# Reading an antibody interface with the molybdopterin synthase sulfur carrier subunit

A loop arginine, met by both antibody chains at once, was the most distinctive residue of this site. It belonged to the molybdopterin synthase sulfur carrier subunit from the Bacteroidota/Chlorobiota group, and the binder was an antibody Fv. All structures and binding effects described here came from computation rather than experiment.

Target sequence: MKITLRLFSVARDLAGFREQTMEIPAGSRAANILEILQDRNPKFAEWQHAVRIAVNQEYVSNDHPLHDGDDVAVIPPVSGG

Starting Fv: VH: QVQLQQSGAELMNPGASVKISCKSTGYTSKFYEIEWVKQRPGHGLEWMGEILPIFELTNHNEKFKGKAIFTADASSNTAYMELSSLTSEDSAVYYCARHTFTKHGSPFYWGQGTLVTVSA VL: DVLMTQTPLSLPVSLGDQASISCRSSQTLDDDYGDDYLEWYLQKPGQSPKLLIYKASNRASGVPDRVSGSGSGTDFTLKISRVEAEDLGVYYCFQSLRTVSTFGGGTKLEIK

Binder residues carry HC (heavy chain) or LC (light chain), and residues without a prefix belong to the target. Numbering runs sequentially along each chain, without an antibody scheme.

In the starting model, that arginine, R18, formed salt bridges with HC E33 and HC E35, while R12 paired with HC E33 and HC E50. HC F31 and HC F55 covered a largely hydrophobic patch around Y59 and I75, and CDR-L1 lay against F17 and Q20. Each variant was built on the best design so far, called the template.

## Variant 1: HC N59→Y, LC K55→Q

Pairing HC N59→Y in CDR-H2 with LC K55→Q in CDR-L2 left the ranking about the same. Both positions were peripheral. The asparagine had grazed S9 and G81, the tyrosine grazed only S9, and the glutamine gave up the lysine's faint contact with E19. Elsewhere, HC F31 lost some packing without evident cost. The template stayed unchanged.

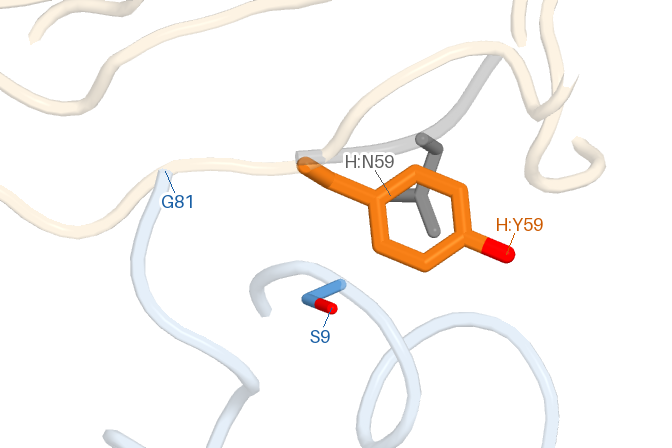
HC N59→Y near S9 and G81, with the old side chain gray, the new one orange and target residues blue. Each close-up shows one of several predicted models, with close polar atoms joined by dashes; a bond that most other predictions lack is treated as absent in the text.

## Variant 2: HC S29→Q, HC E33→F, HC H99→D, LC T99→D

Together, HC S29→Q, HC E33→F, HC H99→D and LC T99→D were predicted to weaken binding, and they were dropped. The variant could not be placed reliably, so only the old contacts offered clues. HC E33 had bridged R12 and R18, while HC S29, HC H99 and LC T99 had hydrogen-bonded to Q57, R18 and D13, respectively. Removing an acid shared by the arginines was a plausible cost, though it was not tested separately.

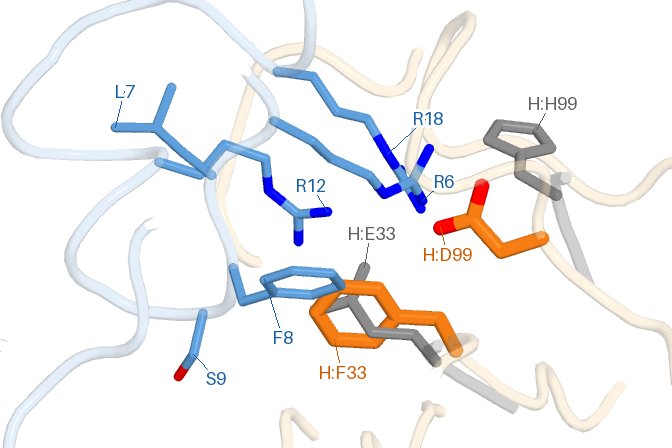
HC E33→F and HC H99→D near F8, R12 and R18, with the variant overlaid on the template's pose.

## Variant 3: LC Y33→Q

On its own, LC Y33→Q in CDR-L1 ranked about level with the template and was not adopted. The tyrosine had rested against F17, Q20 and R40 and hydrogen-bonded to R40. The new pose was uncertain, so contacts could not explain why losing the ring made so little difference.

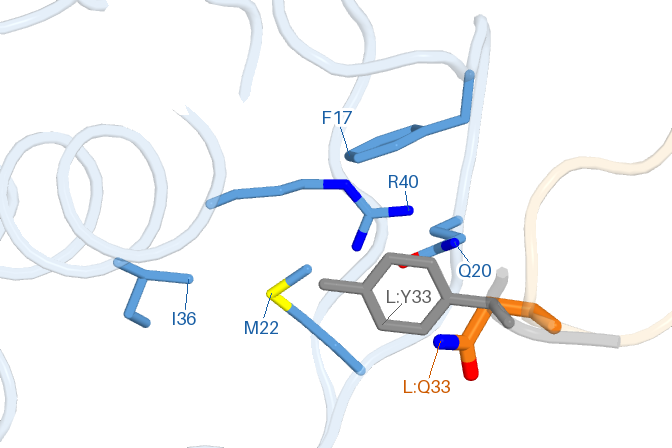
LC Y33→Q beside F17, Q20 and R40.

## Variant 4: HC E50→F

The CDR-H2 mutation HC E50→F underperformed in silico, so the glutamate stayed. It had formed a salt bridge with R12, which an uncharged ring cannot reproduce. No dependable pose emerged, but the result suggested that this position favored a negative charge, had little room for an aromatic group, or both.

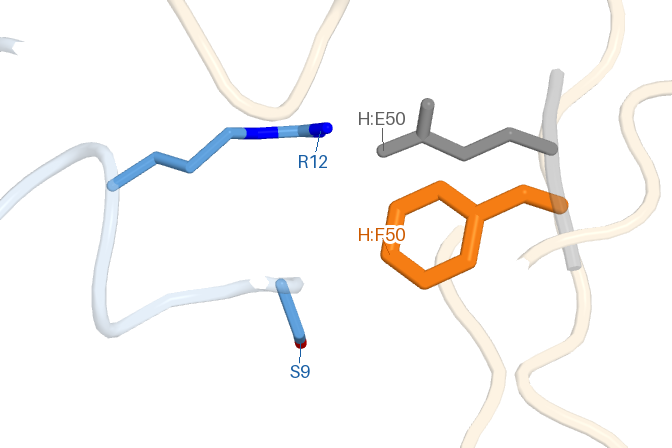
HC E50→F beside S9 and R12.

## Variant 5: HC T102→G, LC T99→S

HC T102→G in CDR-H3 and LC T99→S in CDR-L3 were jointly predicted to strengthen binding, and both entered the template. The serine kept the threonine's hydrogen bonds to D13, added one from its backbone to R12, and settled against S9 and V10. Shedding a methyl while keeping the hydroxyl may have let the loop sit closer.

The glycine brushed E19, where HC T102 had made no lasting contact. Elsewhere, HC F31 traded Y59 for A73, and HC S29 lost its hydrogen bond to Q57. Neither mutation could be credited alone.

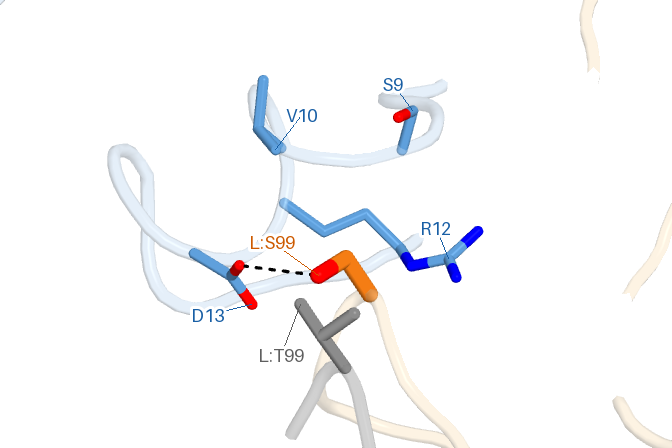
LC T99→S among S9, V10, R12 and D13.

## Variant 6: HC S29→N, HC G105→E, LC S96→N, LC S101→E

With HC S29→N, HC G105→E, LC S96→N and LC S101→E, the Fv was expected to be a stronger binder and became the template. In CDR-L3, LC S101 had lacked a steady partner, whereas the glutamate formed salt bridges with R12 and R18. LC N96 retained its backbone hydrogen bond to R18 and added packing there.

In CDR-H1, HC N29 turned a glancing contact with Q57 into a hydrogen bond. HC position 105 did not engage the target before or after. Better charge pairing with the arginines was an attractive explanation, but the gain belonged to the whole set.

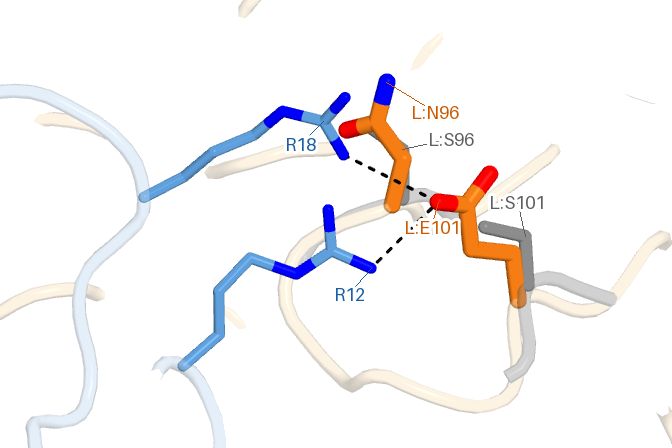
LC S96→N and LC S101→E with R12 and R18.

## Variant 7: HC I54→K

HC I54→K in CDR-H2 was predicted to boost binding and was carried forward. Isoleucine had simply leaned on Q57. Lysine preserved that packing, hydrogen-bonded to the Q57 backbone and formed a salt bridge with E58. A long aliphatic stem ending in a positive charge apparently suited this polar loop, even though LC D31 and LC D35 lost hydrogen bonds to Q20.

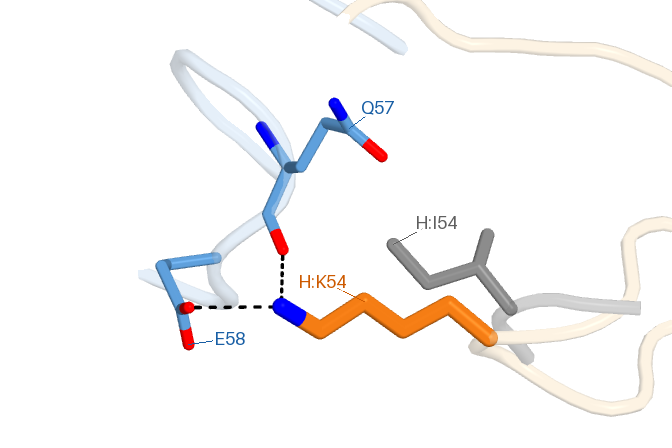
HC I54→K next to Q57 and E58.

## Variant 8: HC P107→E, LC Y33→Q

The combination of HC P107→E and LC Y33→Q ranked higher and replaced the template. The glutamine gave up the tyrosine's contacts with F17 and R40 but hydrogen-bonded to Q20 and the backbone of T21, as suits an amide beside a strand. LC D31 and LC D32 also gained hydrogen bonds to Q20.

HC position 107, in CDR-H3, had no stable target contact in either form. Because LC Y33→Q had been neutral in variant 3, the benefit might have come from HC E107 indirectly, from the altered template, or from the pairing.

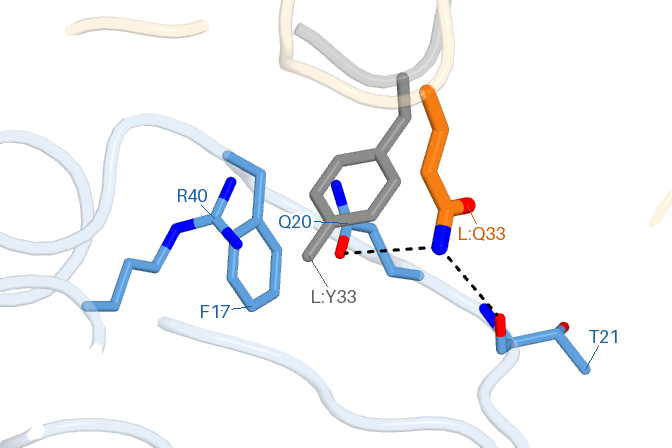
LC Y33→Q with F17, Q20, T21 and R40.

## Variant 9: HC E50→W, HC F55→Y

Introducing HC E50→W and HC F55→Y into CDR-H2 was predicted to diminish binding sharply, and neither was kept. Tryptophan lost the salt bridge to R12 and only skimmed F8, S9 and R12, echoing the aromatic substitution in variant 4. The tyrosine still met A54, Y59 and I75 but no longer Q57, so either mutation could have contributed.

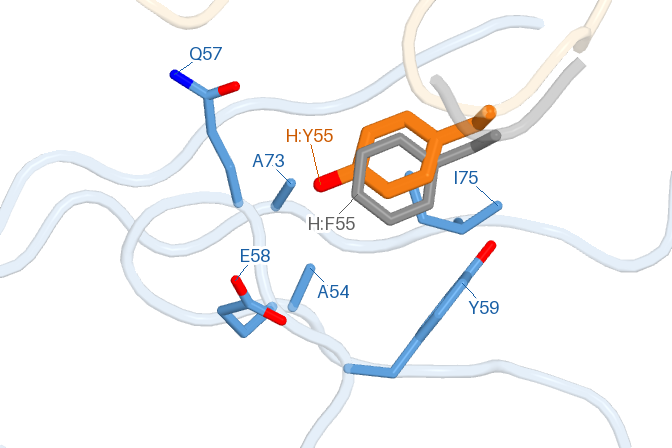
HC F55→Y near A54, Q57, Y59 and I75.

## Variant 10: HC F101→D, LC D30→H, LC D31→Q, LC N96→E

A variant bearing HC F101→D, LC D30→H, LC D31→Q and LC N96→E ranked lower and was set aside. In CDR-H3, HC F101 had lain against R6, F8 and R18. Aspartate kept only the R6 packing and brought a negative charge close to E19, probably an unfavorable exchange.

LC H30 lost a faint contact with G16, and LC Q31 hydrogen-bonded to the backbone of R18 and E19 instead of to Q20. LC E96 gained a salt bridge with R18, which did not rescue the set.

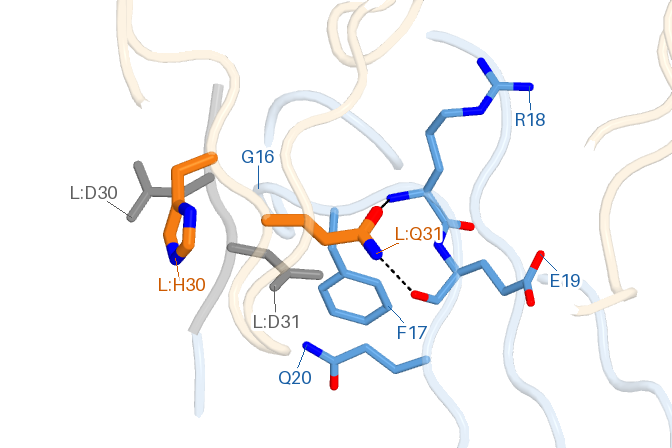
LC D31→Q and LC D30→H along the target segment from G16 to Q20.

## Variant 11: HC K54→I

The reversion HC K54→I was predicted to weaken binding, so lysine remained. Isoleucine packed against Q57 but could supply neither the hydrogen bond to its backbone nor the salt bridge to E58. This mirrored variant 7 on a later template and supported the inference that the charged tip mattered.

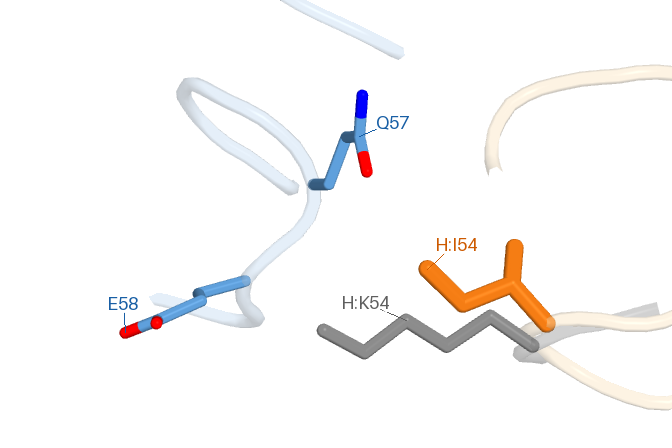
HC K54→I beside Q57 and E58.

## Variant 12: HC F55→Y, HC N59→R

HC F55→Y together with HC N59→R gave what was expected to be a much weaker binder, and the template stood. The tyrosine held Y59 and I75 but lost A54 and Q57. The arginine kept the asparagine's packing with S9 and paired with D13, yet it also approached the like-charged R12. Meanwhile, HC K54 lost its salt bridge to E58. Charge repulsion and a poorly accommodated hydroxyl were both possible causes.

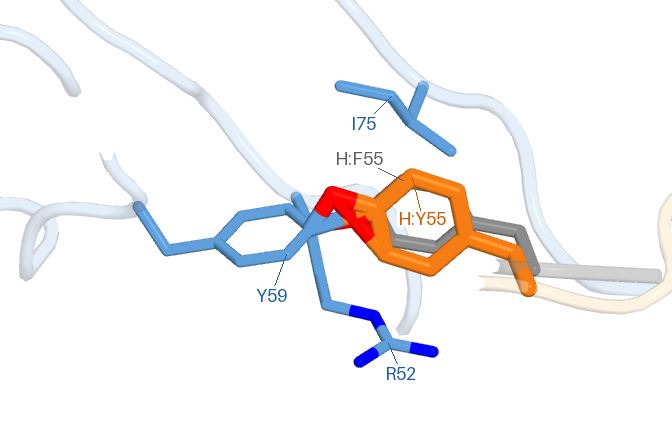
HC F55→Y near R52, Y59 and I75, with the template overlaid on the variant's pose.

## Variant 13: HC N29→G, HC F31→I, LC D31→E, LC E101→D

The set HC N29→G, HC F31→I, LC D31→E and LC E101→D ranked far lower and was discarded. In CDR-H1, HC F31 had spanned R6, A54, Q57, D71 and A73, whereas isoleucine reached only F8 and Q57. HC G29 lost the backbone hydrogen bond to Q57.

LC D101, a methylene shorter than glutamate, no longer formed salt bridges with R12 and R18, while LC E31 preserved the contacts with F17 and Q20. Reduced ring packing and an acid with too little reach seemed the likeliest costs.

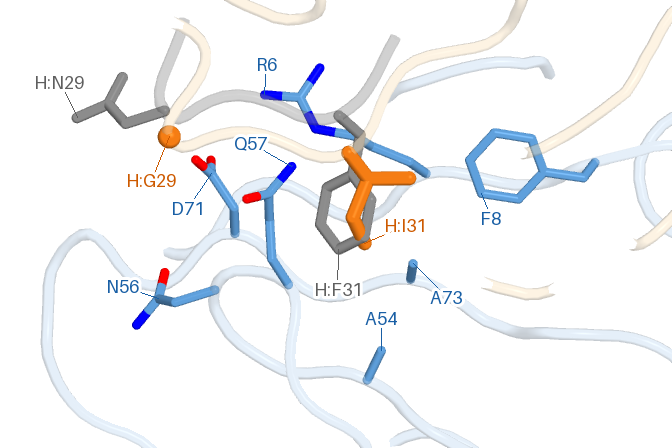
HC F31→I and HC N29→G near R6, F8, A54, Q57, D71 and A73.

## Variant 14: HC N29→A, HC F31→S, HC L52→M, LC D31→N

Carrying HC N29→A, HC F31→S, HC L52→M and LC D31→N, this variant underperformed heavily in silico and was not retained. Of the broad surface the phenylalanine had covered, serine touched only Q57. HC A29 kept the backbone hydrogen bond to Q57, HC M52 still met F8, and LC N31 stayed against F17 but lost its bond to Q20. Suspicion again fell on the missing ring, although its effect was not isolated.

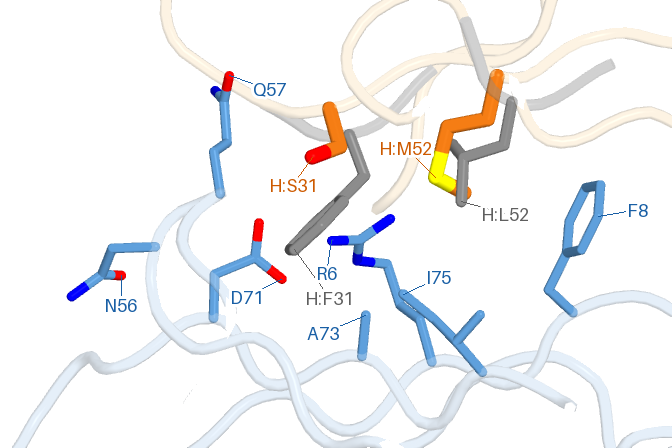
HC F31→S and HC L52→M near R6, F8, Q57, D71 and A73.

## Variant 15: LC D30→S, LC R98→Y

LC D30→S in CDR-L1 with LC R98→Y in CDR-L3 outperformed the template in silico, and both were kept. The serine grazed G16 as the aspartate had. The tyrosine lost the arginine's backbone hydrogen bond to R12 and only brushed R12 and D13. These contacts did not explain the gain, though removing a positive charge near R12 may have helped.

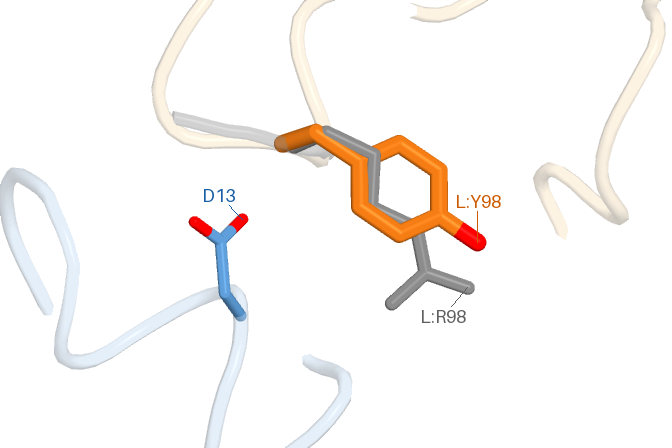
LC R98→Y beside D13.

## What this target wanted from a binder

Variant 15 was the best design overall, ranking far higher than the start with a confidently predicted interface. Its heavy chain carried HC S29→N, HC I54→K, HC T102→G, HC G105→E and HC P107→E. Its light chain carried LC D30→S, LC Y33→Q, LC S96→N, LC R98→Y, LC T99→S and LC S101→E.

Final Fv: VH: QVQLQQSGAELMNPGASVKISCKSTGYTNKFYEIEWVKQRPGHGLEWMGEILPKFELTNHNEKFKGKAIFTADASSNTAYMELSSLTSEDSAVYYCARHTFGKHESEFYWGQGTLVTVSA VL: DVLMTQTPLSLPVSLGDQASISCRSSQTLSDDQGDDYLEWYLQKPGQSPKLLIYKASNRASGVPDRVSGSGSGTDFTLKISRVEAEDLGVYYCFQNLYSVETFGGGTKLEIK

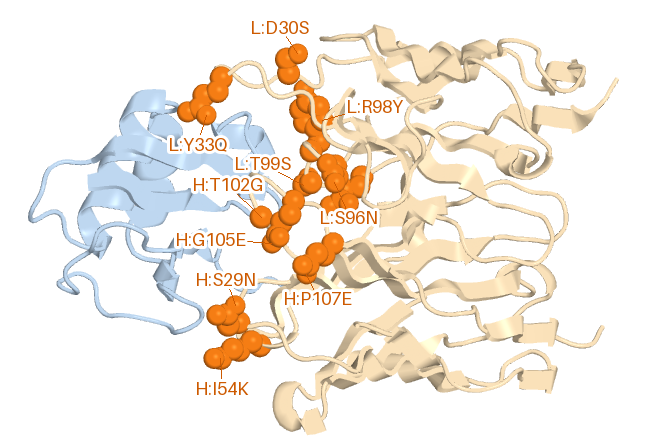
The final complex, with the target pale blue, the binder pale orange and side chains that differ from the start as orange spheres.

The predictions favored glutamates around R12 and R18, supplied by HC E33, HC E50 and LC E101, and a lysine at HC position 54 to reach Q57 and E58. Single mutations directly supported HC E50 and HC K54, while the other preferences were inferred from combinations. These included phenylalanines at HC positions 31, 55 and 101 for broad packing, a small hydroxyl side chain at LC position 99 beside D13, and polar CDR-L1 residues along Q20.

The predictions disfavored variants that replaced the arginine-facing glutamates with rings or a shorter acid, shrank HC F31, or added a hydroxyl to HC F55. They also disfavored those that placed a positive charge near R12 or a negative one near E19, even when the same variant gained a salt bridge.